The target is a DUF3240 domain-containing protein from the Rhizobium/Agrobacterium group, or possibly one domain of it: MTHLIEILLPVTETFGQAVLGDIRSELTHRFGGVTLHVNAPAEGLWKDGREVETDSIVVVEVMTDEIDRGWWANYRKALEQRFSQEEIVIRASQVERL

The starting design is a helical minibinder of 71 residues: SLYNLNYALGSLRLYTMQAFEDGDYDGMEEIFERVFAMADEIEAQEGVDKEKAAELRKELEGYYEEYLAEQ

The site is largely helical, running from T14 to R30 and from D68 to S84 of the target. It mixes nonpolar and aromatic side chains, such as V19, W71, Y75 and A78, with charged ones, such as D22, E26, R30 and R82. The binder meets it mainly with its first helix. All structures here are models, and every effect on binding is computed from them rather than measured. Each step makes one mutation in the parent, the best design so far.

The first step changes N to A at position 6. The binder's asparagine hydrogen-bonds to target Q81, including its backbone. Predicted binding is reduced, and the variant cannot be placed reliably on the target. A methyl group cannot form the amide's hydrogen bonds, which probably explains the loss.

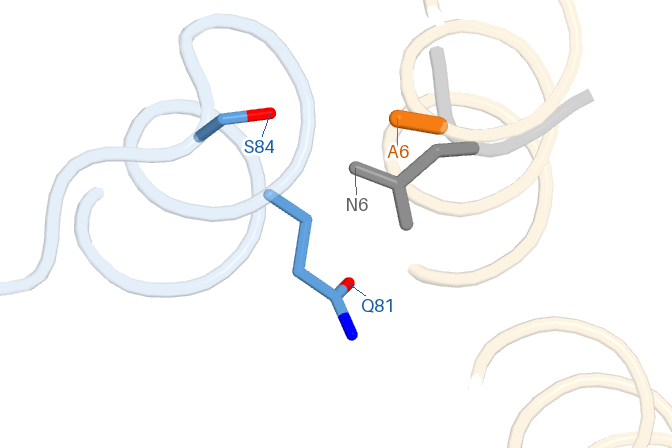
N to A at position 6 near target Q81 and S84, with the old side chain gray, the new one orange and target residues blue. Only one of the repeated predictions is pictured each time, with dashes for its possible hydrogen bonds; the description keeps to bonds found in a majority of the models.

Next comes R to Y at position 13. The arginine lies against target N74, K77 and A78 and hydrogen-bonds to N74. Predicted binding is greatly reduced, with no dependable model of the complex. A rigid ring may be unable to follow the path of the long, flexible arginine.

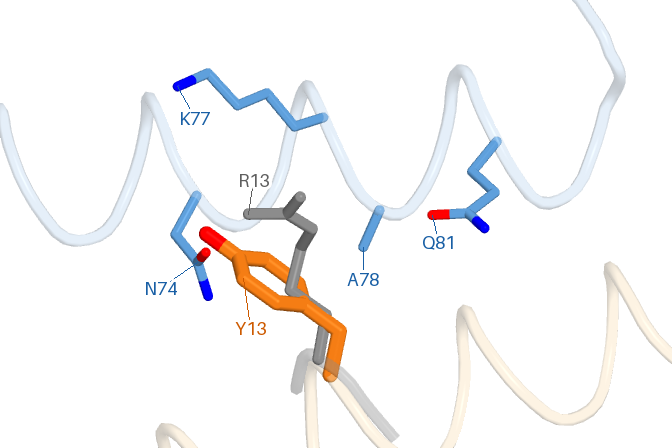
R to Y at position 13, laid onto the parent's pose, with target N74, K77, A78 and Q81.

The same arginine, with its contacts to target N74, K77 and A78, is replaced in the mutation R to M at position 13. Predicted binding is reduced, though less than with tyrosine, and the placement is again uncertain. Methionine may mimic the arginine's flexible stem, but it lacks the polar tip.

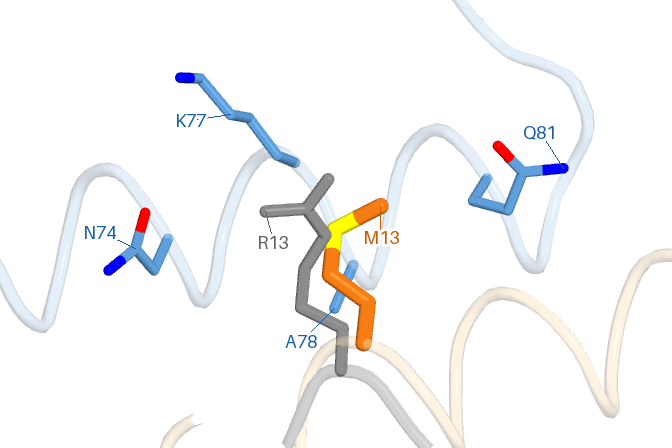
R to M at position 13, with target N74, K77, A78 and Q81.

The mutation S to R at position 11 replaces a serine that hydrogen-bonds to target R82. This reduces predicted binding and leaves the pose in doubt. A bulky cation is plausibly a poor neighbor for the target's arginine, where a small hydroxyl can accept a hydrogen bond.

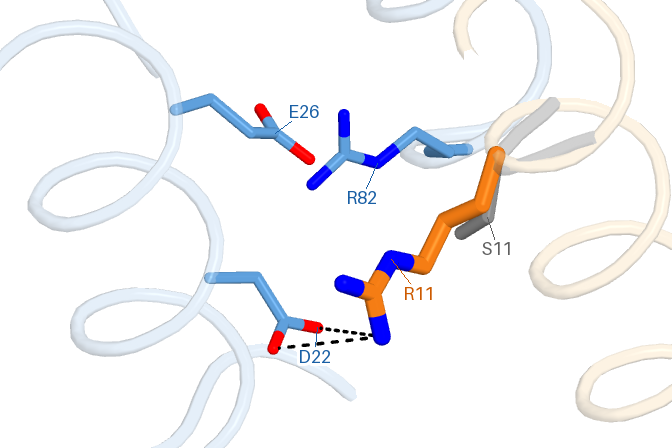
S to R at position 11, with target D22, E26 and R82.

In the mutation E to H at position 21, the outgoing glutamate forms a salt bridge with target R30, while also lying near the like charge of target D68. Predicted binding is reduced, and no trustworthy pose emerges. A mostly neutral histidine would give up the salt bridge, which seems to outweigh any relief near D68.

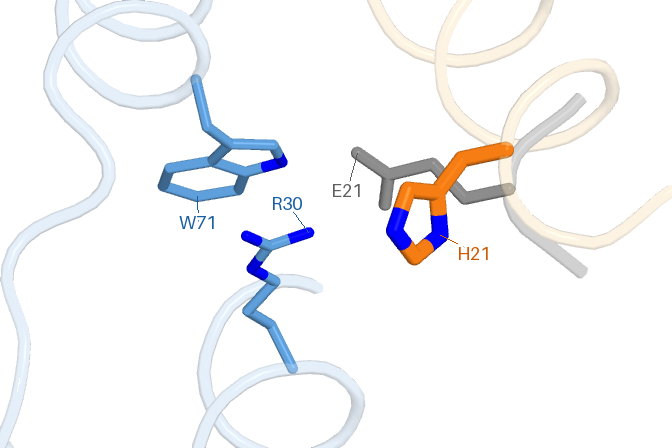
E to H at position 21, with target R30 and W71.

The following step, E to K at position 21, reverses the charge of that partner of target R30. The reduction in predicted binding is large, and the binder's position is unresolved. The order of glutamate, histidine and lysine suggests that R30 sets the preference: losing the attraction is costly, and adding repulsion more so.

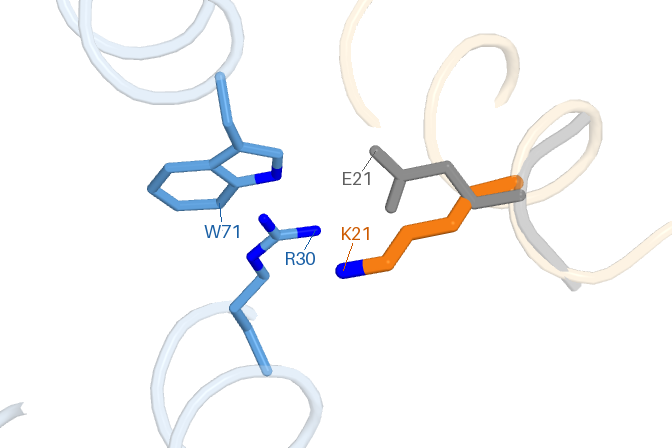
E to K at position 21, laid onto the parent's pose, with target R30 and W71.

The binder's Y7 rests on target V19 and R82 and hydrogen-bonds to target D22. With the mutation Y to D at position 7, predicted binding is sharply reduced. No reliable pose is available, but aspartate would remove the ring's packing and bring a negative charge toward the target's own aspartate.

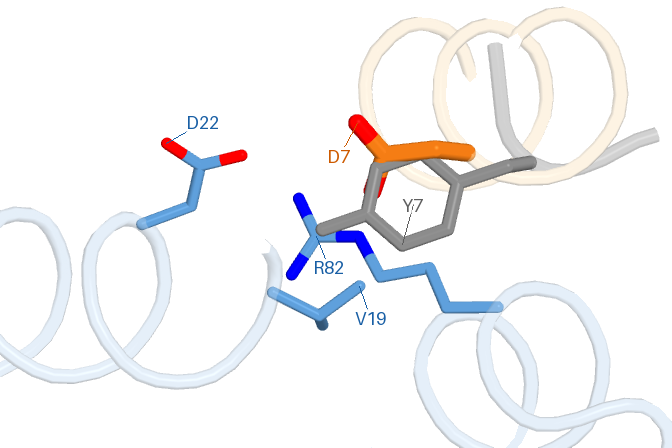
Y to D at position 7, with target V19, D22 and R82.

The mutation G to N at position 10 adds a side chain where the binder only grazes target A78, Q81 and R82. Predicted binding is much reduced, and the complex cannot be modelled with confidence. The glycine probably lets the helix approach the target closely, so its sparse contacts need not mean there is room to spare.

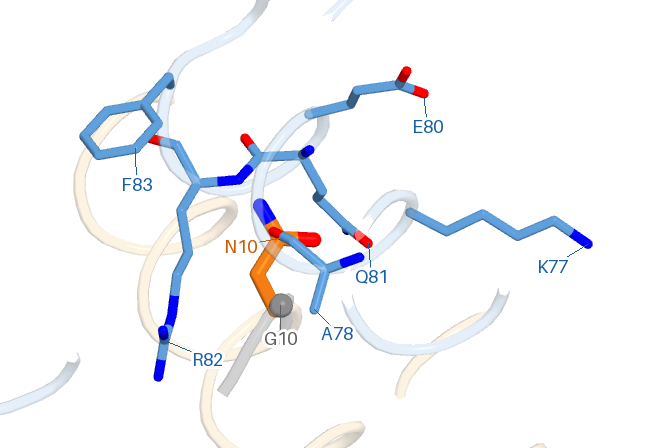
G to N at position 10, laid onto the parent's pose, with target A78, Q81, R82 and their neighbors.

In the binder's third helix, the mutation E to R at position 59 replaces a glutamate that hydrogen-bonds to target Q81. Predicted binding is reduced, with an uncertain pose. Exchanging a hydrogen-bond acceptor for a longer, positively charged donor may disturb the polar contacts around Q81.

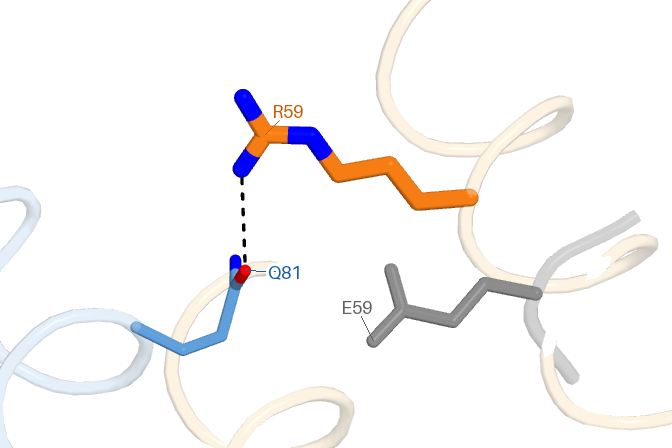
E to R at position 59, with target Q81.

The mutation Y to F at position 7 keeps the ring that lies on target V19 and R82 and removes the hydroxyl that reaches target D22. Predicted binding is greatly reduced, and no convincing pose is found. Since only the hydroxyl differs, its hydrogen bond appears to matter a great deal.

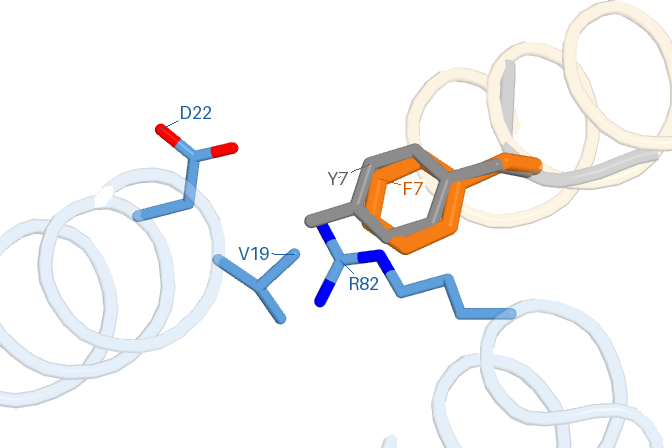
Y to F at position 7, with target V19, D22 and R82.

Next is L to E at position 14, where the leucine sits against target E26, Y75 and A78. The result is a large reduction in predicted binding, without a reliable structure to inspect. Glutamate would probably bury a charge on a partly nonpolar surface, next to the like charge of E26.

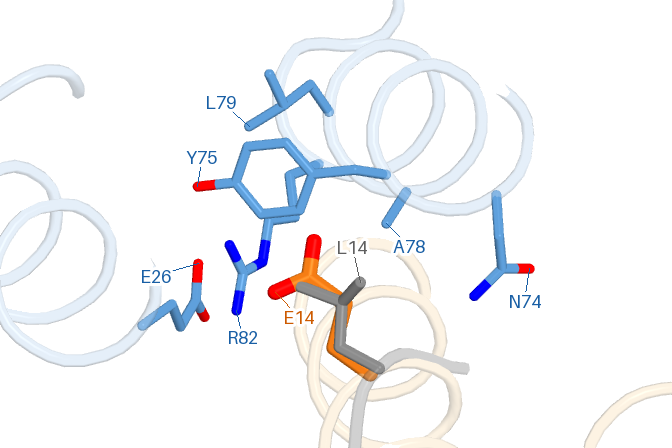
L to E at position 14, laid onto the parent's pose, with target E26, Y75, A78 and their neighbors.

The binder's M17 lies against target W71 and N74. After the mutation M to R at position 17, predicted binding is strongly reduced and the placement is doubtful. Arginine can stack on tryptophan, but here its charge may be too costly to shield from water.

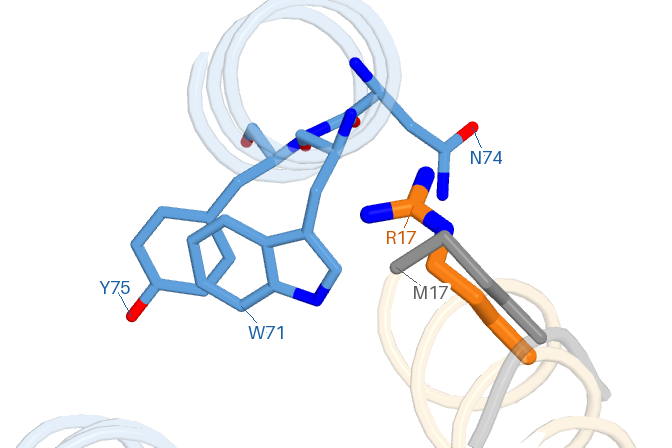
M to R at position 17, laid onto the parent's pose, with target W71, N74 and Y75.

The mutation Y to W at position 7 puts a larger ring in place of the tyrosine that contacts target V19, D22 and R82. Predicted binding is essentially unchanged, so the starting design remains the parent. Tryptophan keeps the packing and the hydrogen bond to D22, and also rests against that residue. Elsewhere, binder L9 settles against target Q81, while binder N6 loses its bond to the Q81 backbone. Taken with aspartate and phenylalanine, this suggests that the position needs both an aromatic surface and a hydrogen-bond donor.

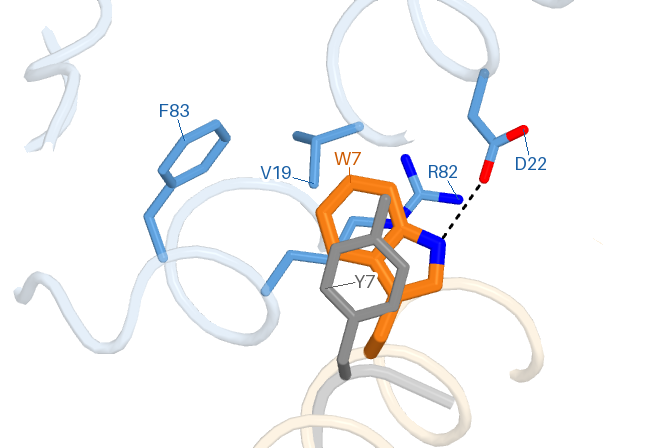
Y to W at position 7, with target V19, D22, R82 and F83.

The mutation D to E at position 22 lengthens a binder side chain that makes only glancing contact with target H29. Predicted binding is improved, and this variant becomes the parent. The glutamate hydrogen-bonds to H29, presumably because its extra methylene brings the same acidic group within reach.

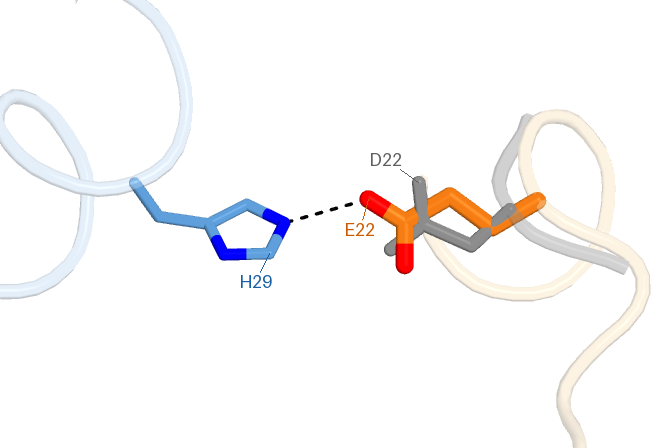
D to E at position 22 of the binder, with target H29.

On this parent, M to Y at position 17 replaces the methionine lying against target W71 and N74. Predicted binding is greatly improved, and the mutation is carried forward. Tyrosine contacts both residues and adds hydrogen bonds to the backbone of target G70 and W71, although binder Y3 loses its contact with target T14. A neutral ring with a polar tip seems to suit this patch better than either methionine or charged arginine.

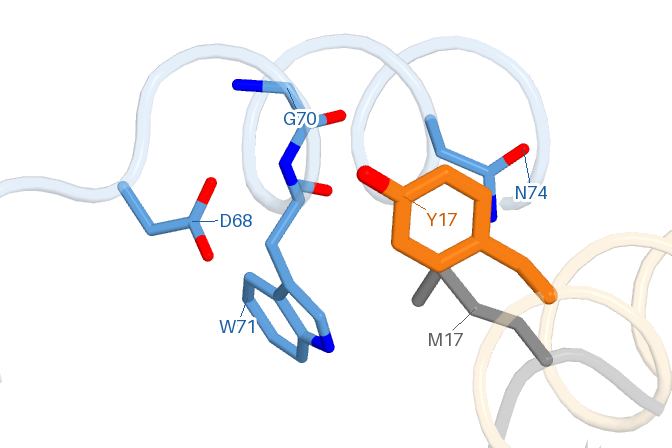
M to Y at position 17, with target D68, G70, W71 and N74.

The mutation L to Q at position 9 alters a residue that scarcely reaches target Q81. Predicted binding is improved, and the variant takes over as parent. The glutamine lies against Q81, and the whole binder shifts. Binder Y3 gains a hydrogen bond to target D22, and binder Y15 gains bonds to target E26 and R82. In exchange, binder N6 loses its bonds to Q81, and binder R13 loses a backbone hydrogen bond with target N74. The benefit may come from this rearrangement as much as from the glutamine's own contact.

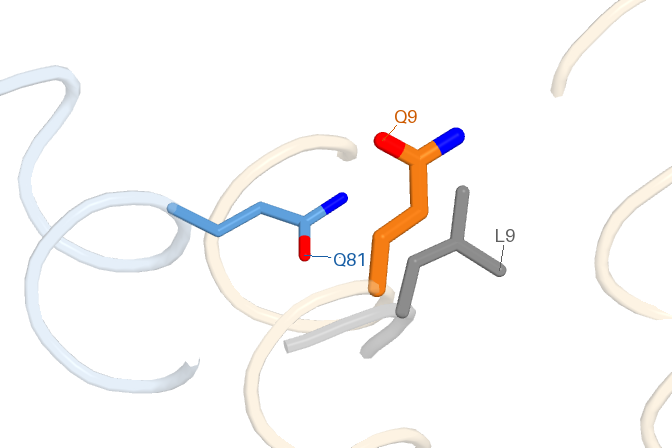
L to Q at position 9, with target Q81.

The binder's Y15 now rests on target E26 and hydrogen-bonds to both E26 and R82. The mutation Y to W at position 15 greatly reduces predicted binding and is not kept. Tryptophan retains a hydrogen bond to E26 but loses the packing there and the bond to R82. A likely reason is that a hydroxyl can donate to an acid while accepting from an arginine, whereas the indole NH can only donate.

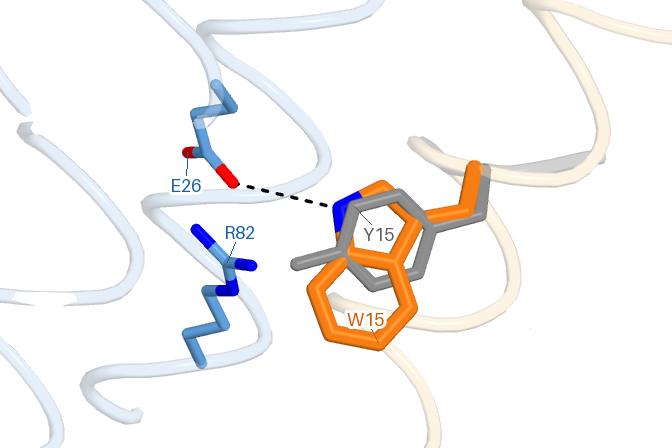
Y to W at position 15, with target E26 and R82.

The best design overall combines D to E at position 22, M to Y at position 17 and L to Q at position 9: SLYNLNYAQGSLRLYTYQAFEEGDYDGMEEIFERVFAMADEIEAQEGVDKEKAAELRKELEGYYEEYLAEQ

Its predicted binding is greatly improved over the start, and its interface is modelled with confidence. Some contacts differ from those of earlier poses. Binder E22 now forms the salt bridge with target R30, near D68, while binder D24 and D26 meet target H29. Binder N6 hydrogen-bonds to target S84, and binder R34 pairs with target D22. Binder Y17 still lies on target W71 and N74 but no longer shows its backbone hydrogen bonds, so its packing may be the more durable contribution.

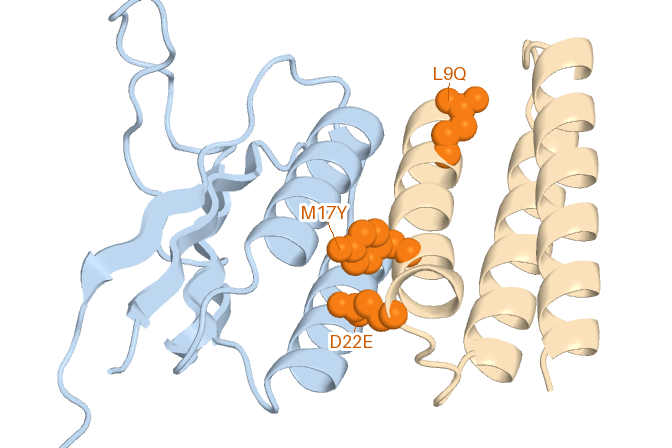
The final complex, with the target pale blue, the binder pale orange and the side chains that differ from the start as orange spheres.

For this target, the predictions favor a helix bearing aromatic side chains with polar groups. Binder position 7 needs a ring that covers target V19 and R82 and donates to target D22, as tyrosine and tryptophan do. Position 15 favors tyrosine, linking target E26 and R82, and position 17 favors tyrosine against target W71 and N74. Between them, the models prefer glycine at 10, a small serine at 11, arginine at 13 and a nonpolar leucine at 14. At the edges, they favor amides at 6 and 9, glutamate at 59, and glutamates at 21 and 22 toward target H29 and R30.

The predictions argue against added bulk at binder position 10, acids at 7 or 14, and positive charge at 11, 17, 21 or 59. They also warn against treating aromatic residues as interchangeable: phenylalanine at 7 and tryptophan at 15 each keep a ring but give up hydrogen bonding, and each is predicted to bind far less well.